Student: The target is a response regulator, with this sequence: MEHIVYVVDDDHAVRRSVVGLLESAGLNALDFSSAESFLQHRFEDVPSCVILDMQMPTISGFEVADTLKASGREIPIIYLTGYGTIPMSVKAIKGGAYEFLTKPVASNDLIDSISAALKQAEENALHLREQYSLKQRHLSLTPREQQVLQLAISGLLNKQIAAELGVSEITVKVHRRRVMDKMQARSLADLVRAAERLA

The starting minibinder is: MVFPPEPGESPEERLERMEEVRKELIKVLKRLQRKIKRVEKAGDRPFYLEGLQRFYRKAKRLFDAFDKEYQELKASL

Predicted structure:
Amino acid sequence: MEHIVYVVDDDHAVRRSVVGLLESAGLNALDFSSAESFLQHRFEDVPSCVILDMQMPTISGFEVADTLKASGREIPIIYLTGYGTIPMSVKAIKGGAYEFLTKPVASNDLIDSISAALKQAEENALHLREQYSLKQRHLSLTPREQQVLQLAISGLLNKQIAAELGVSEITVKVHRRRVMDKMQARSLADLVRAAERLA
Amino acid sequence: MVFPPEPGESPEERLERMEEVRKELIKVLKRLQRKIKRVEKAGDRPFYLEGLQRFYRKAKRLFDAFDKEYQELKASL
Repeated sequence: MEHIVYVVDDDHAVRRSVVGLLESAGLNALDFSSAESFLQHRFEDVPSCVILDMQMPTISGFEVADTLKASGREIPIIYLTGYGTIPMSVKAIKGGAYEFLTKPVASNDLIDSISAALKQAEENALHLREQYSLKQRHLSLTPREQQVLQLAISGLLNKQIAAELGVSEITVKVHRRRVMDKMQARSLADLVRAAERLA
Repeated sequence: MVFPPEPGESPEERLERMEEVRKELIKVLKRLQRKIKRVEKAGDRPFYLEGLQRFYRKAKRLFDAFDKEYQELKASL
């Protein structure tokens, strides 16, 4: 399964219509009649987005967004709104929506929004993997190597690092080589960029 | 009409409600712009950047339509 589009709407006819459209476009969909059942779903590790009805009878539209954010998942949310009321649109914008679309939704607008949202979700997954890999490389440094990293990216020369740490310059050169190897950095510039991404 | 009056709402009450929403929209649009600048400078998430820019343009169009109604009502009072 390469992706999942979640459809959350308490209106059975709307859910059936949206799911049918998605399947006809070759997209994998899972539908939910309530925000509660959606939030209890065990999310799979694939690019996903959520089509979410803002006019459900609960305050759950924004609770859904907050709950997903708290779980650390950057799942793009596409809100479906009734006639484009400004207060509802303001709520969607404040909630960090990927998109908001006014009902009735044109099929092309929905499919285009979903396609773009899934590309962003795939990018998010790759970004998280890269950040995790970078974090693991940093954690593989000994405490002394971490000190050498911090002083090197601050611009200190090996002699200055040696003086700061109370060790020989030869010892600093060894630690610096190990830092570069473990961080997979080809240059000081690479190391600085890696450190900025960790901050 | 992008911001219809509520039942029984006076034009003055409607204007006050619009002023609150207008302040919120301006704040959110500014926040979005700052986020777009940060993501653009980082340069490592082009699809996220594209999504933010698309969303900002849509929110800005909504604001412009709303602000037109706000200015017209304000001028009439």

Tutor: All structures and binding outcomes here are computed, not measured.

Student: In the first trial, would Phe66Lys make the binder bind more weakly or more strongly?

Tutor: More weakly, by prediction, so the starting design remains our baseline. Both side chains, in the binder's second helix, rest against target Ile86, but a charged lysine probably suits that hydrophobic partner less well. Binder Phe3 also loses contact with target Pro87.

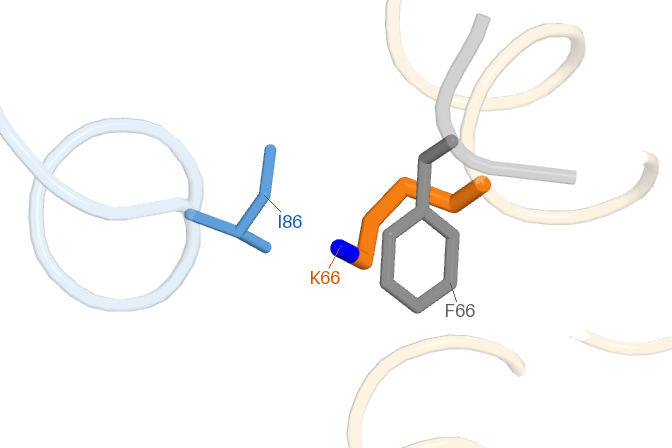
Phe66Lys beside target Ile86, with the old side chain gray, the new one orange and the target blue. Only one of the repeated predictions is pictured each time, with dashes for its possible hydrogen bonds; some don't hold up in repeat predictions, and the text doesn't count them.

Student: True or false: Glu24Ile, in the first helix, would favor binding.

Tutor: False; it is predicted to disfavor binding. Glutamate forms a salt bridge with target Lys94, whereas isoleucine only grazes that lysine and Val90. Losing the charge pair is a likely cause, and Glu24 stays.

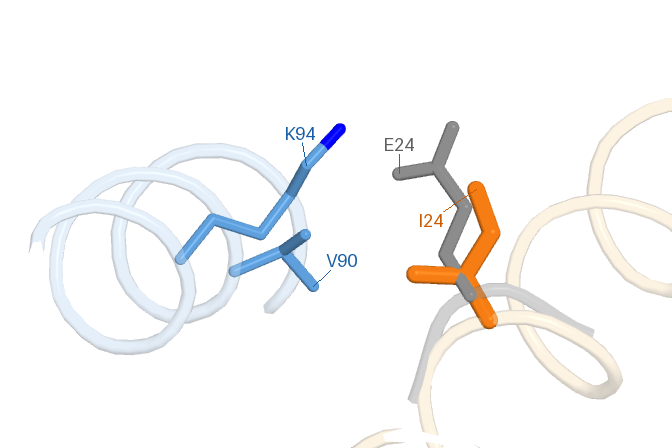
Glu24Ile with target Val90 and Lys94.

Student: Tell me plainly whether Phe47Leu, in the second helix, helps or harms.

Tutor: It helps in the prediction and joins the baseline. Like phenylalanine, leucine lies against target Lys119, Gln120 and Glu123, with a backbone hydrogen bond to Glu123. Nearby, binder Arg54 shifts its hydrogen bond to the backbone of target Tyr98, while binder Phe55 loses contact with that tyrosine. These contacts don't clearly explain the gain.

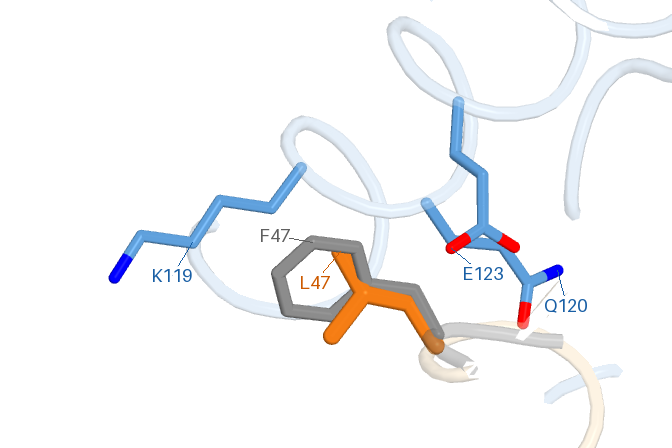
Phe47Leu with target Lys119, Gln120 and Glu123.

Student: Would the Val28Ala variant bind more weakly than this baseline, or more strongly?

Tutor: Probably neither; the predictions are roughly equal, so valine stays. Alanine at this first-helix position still touches target Ile93 but no longer reaches Lys94, a contact that appears dispensable.

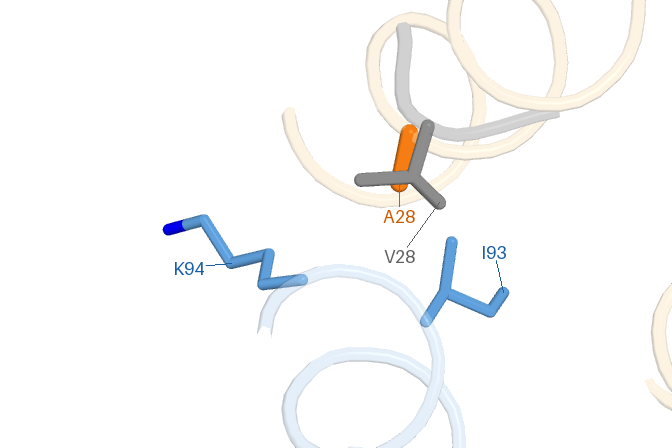
Val28Ala with target Ile93 and Lys94.

Student: True or false: Leu62Asp, in the second helix, would favor binding.

Tutor: False; modelled binding weakens, and leucine stays. The substitution trades packing against target Phe100 for a hydrogen bond to target Ser89. That bond probably cannot repay the cost of placing a charge among nonpolar side chains.

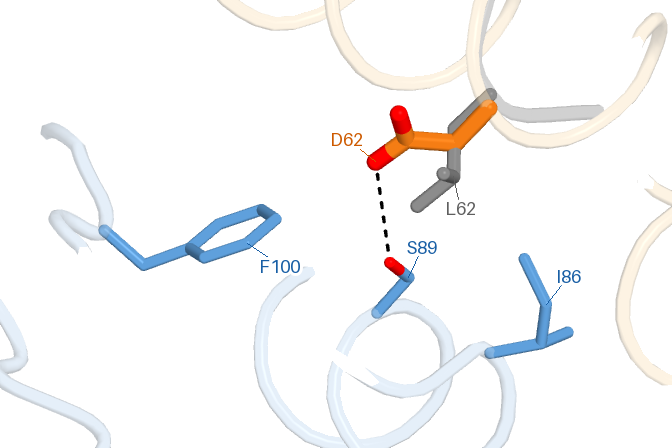
Leu62Asp with target Ile86, Ser89 and Phe100.

Student: Does Arg45Asp, in the loop before the second helix, help or harm?

Tutor: It harms predicted binding greatly and is dropped. Arginine makes a salt bridge with target Glu74, hydrogen-bonds to Asn124 and leans on His127. The aspartate variant cannot be placed reliably on the target, so repulsion from Glu74 is only a plausible guess.

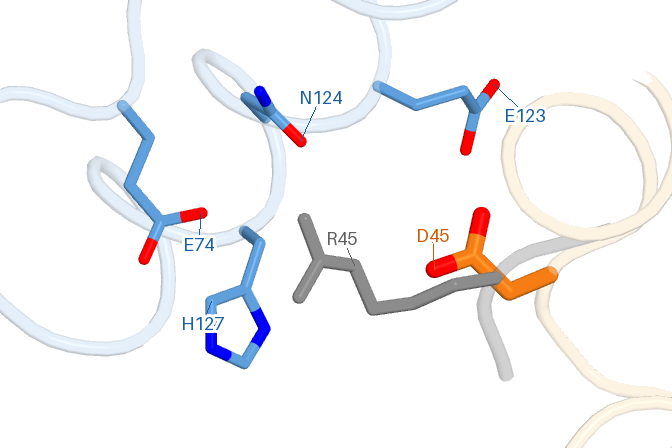
Arg45Asp with target Glu74, Glu123, Asn124 and His127.

Student: Would Phe3Asp, near the binder's N-terminus, weaken or strengthen binding?

Tutor: Neither, as computed, so the baseline stands. Phenylalanine touches target Pro87, while aspartate touches Ile86 instead. This loop position seems not to depend on its aromatic ring.

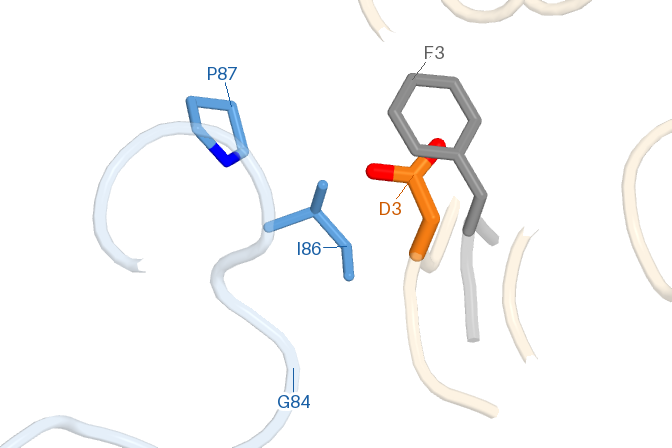
Phe3Asp with target Gly84, Ile86 and Pro87.

Student: True or false: Arg45Asn would favor binding.

Tutor: False; binding is predicted to be far weaker, again with no dependable bound arrangement. Asparagine is neutral, so repulsion alone cannot explain both results. The arginine, which stays, probably matters for its reach and positive charge toward target Glu74.

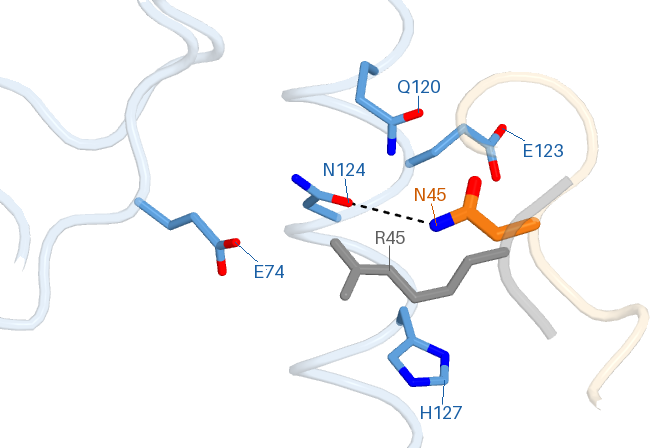
Arg45Asn with target Glu74, Asn124, His127 and nearby residues.

Student: Tell me whether Tyr48Asn, in the second helix, helps or harms.

Tutor: It does severe harm in the prediction, so tyrosine stays. Tyrosine sits against target Gln120, and its backbone hydrogen-bonds to Glu123. The variant's placement is too uncertain to read contacts from, but a small polar side chain may be unable to supply that packing.

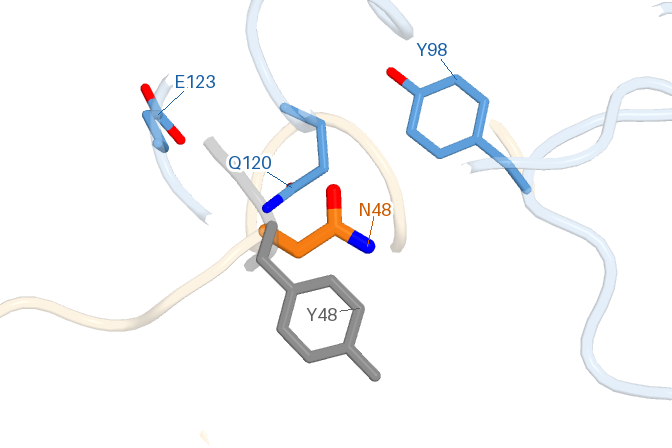
Tyr48Asn with target Tyr98, Gln120 and Glu123.

Student: Would the loop substitution Asp44Glu give weaker or stronger binding?

Tutor: Roughly equal binding is expected, and aspartate stays. It only brushes target His127 and Arg197, whereas the longer glutamate forms a salt bridge with Arg197. The new pair brings no evident benefit, perhaps because water competes for both charges.

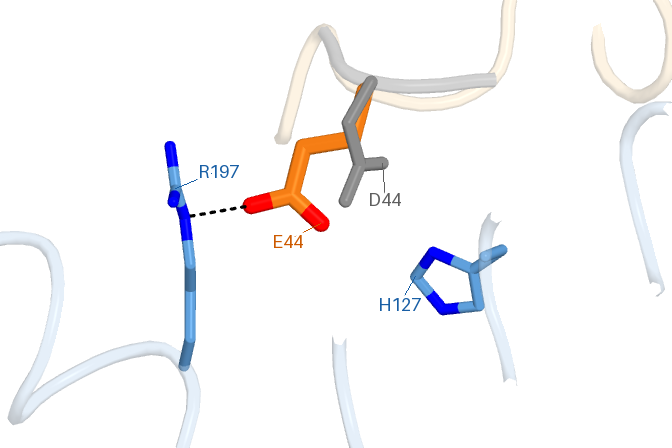
Asp44Glu with target His127 and Arg197.

Student: True or false: Phe55Leu, in the second helix, would favor binding.

Tutor: True, by prediction, and it enters the baseline. Phenylalanine contacts target Ile93, Ala97, Glu99 and Phe100; leucine keeps only Ile93 and Phe100. Meanwhile, binder Leu32 gains contact with Ile93 as binder Ala59 loses it. The smaller side chain may let the helices settle differently, though the contacts leave the reason open.

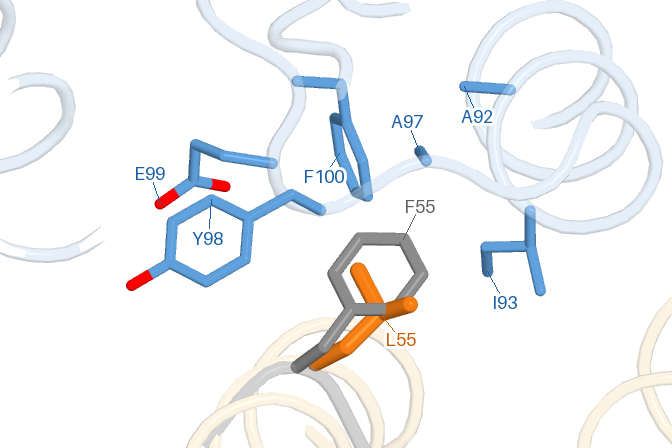
Phe55Leu with target Ile93, Ala97, Glu99, Phe100 and their neighbors.

Student: Plainly, does Tyr48Leu help or harm?

Tutor: Neither, really, in the prediction, so tyrosine remains. Leucine preserves both the packing against target Gln120 and the backbone bond to Glu123. Set beside the asparagine result, this suggests the position needs nonpolar bulk, though not necessarily a ring.

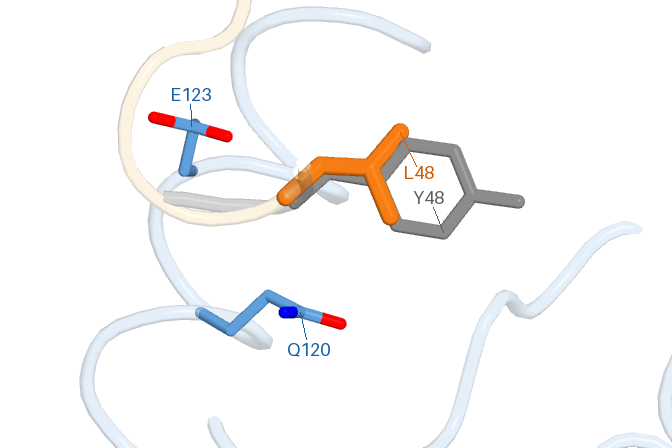
Tyr48Leu with target Gln120 and Glu123.

Student: With Leu55 now in the binder, would Val28Ala weaken or strengthen binding?

Tutor: Again the computed binding is about equal, and valine is retained. Alanine keeps target Ile93 and gives up Lys94, as before. Elsewhere, binder Val2 replaces binder Val21 against target Ile86, and binder Ala59 regains Ile93, with no apparent net effect.

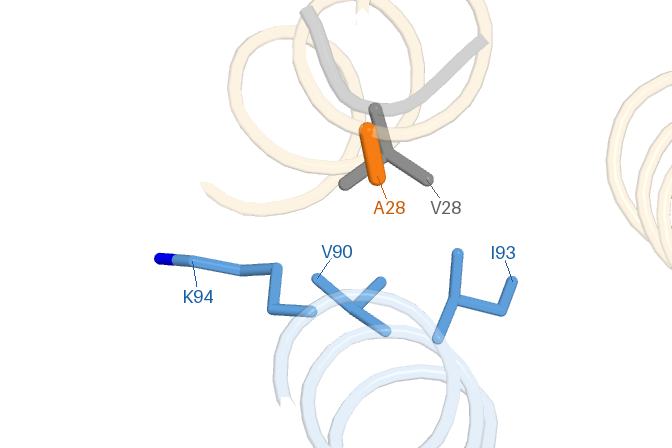
Val28Ala with target Val90, Ile93 and Lys94.

Student: True or false: Val2Lys, Arg45Tyr, Tyr48His and Leu62Gln together would favor binding.

Tutor: False; the set is predicted to disfavor binding, and none is kept. Binder Lys2 adds backbone-to-backbone hydrogen bonds with target Gly84 and Ile86. Binder Gln62 keeps leucine's packing and bonds to target Ser89, while His48 preserves tyrosine's contacts. Binder Tyr45, however, holds only target His127, losing Glu74 and Asn124. Earlier trials make the missing arginine a suspect, but this one cannot separate the four effects.

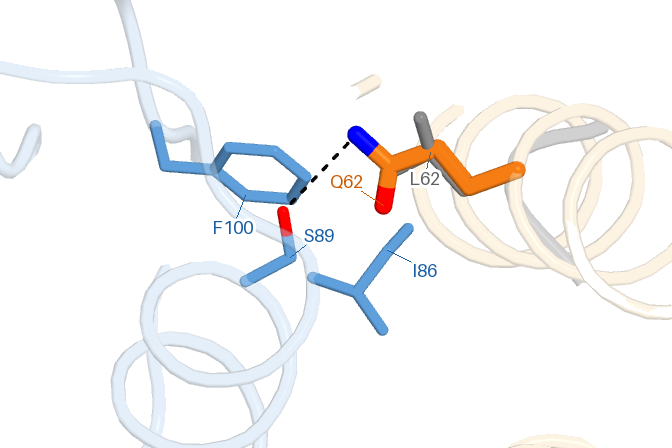
Leu62Gln with target Ile86, Ser89 and Phe100.

Student: Tell me whether combining Leu25Phe, Val28Ala, Leu55Met and Ala59Gly helps or harms.

Tutor: It helps predicted binding, and all four are carried forward. In the binder's first helix, Phe25 spans target Ile86 and Val90, where leucine reached only Val90, and Ala28 keeps target Lys94 but loses Ile93. In the second, flexible Met55 adds target Ala97 and Glu99 to Ile93 and Phe100, while Gly59, like alanine, hardly meets Ile93. Binder Val21 and Leu62 lose target Ile86, which binder Val2 picks up. Broader packing at positions 25 and 55 may explain the gain, but no single substitution can take the credit.

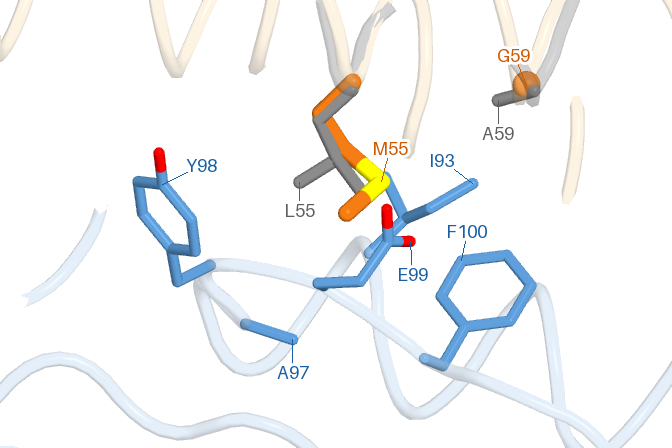
Leu55Met and Ala59Gly with target Ile93, Ala97, Tyr98, Glu99 and Phe100.

Student: Which design is best overall?

Tutor: That last one, predicted to bind far better than the start. It carries Leu25Phe, Val28Ala, Phe47Leu, Phe55Met and Ala59Gly: MVFPPEPGESPEERLERMEEVRKEFIKALKRLQRKIKRVEKAGDRPLYLEGLQRMYRKGKRLFDAFDKEYQELKASL

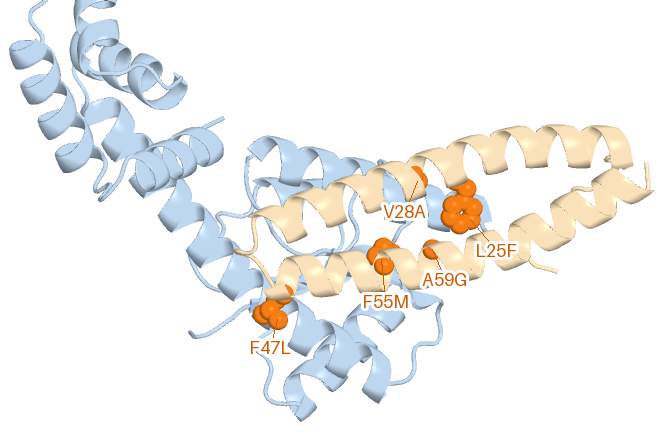
The final complex, with the target pale blue, the binder pale orange and side chains that differ from the start as orange spheres.

Student: So what does this target want from a binder?

Tutor: The predictions favor nonpolar side chains over the target's Ile86, Val90, Ile93 and Phe100, supplied here by binder Phe25, Met55, Leu62 and Phe66. Bigger is not always better, since leucine outperforms phenylalanine at both 47 and 55.

They also favor binder Arg45 facing target Glu74, tyrosine or leucine at 48 against target Gln120, and binder Glu24 paired with target Lys94. Binder Arg54 and Lys58 form salt bridges with target Glu99, though no trial tests them.

They weigh most heavily against aspartate or asparagine at 45 and asparagine at 48, and also against isoleucine at 24 and the charges tried at 62 and 66. Positions 3, 28 and 44 tolerate the substitutions tried, and an extra hydrogen bond or salt bridge does not by itself promise better predicted binding.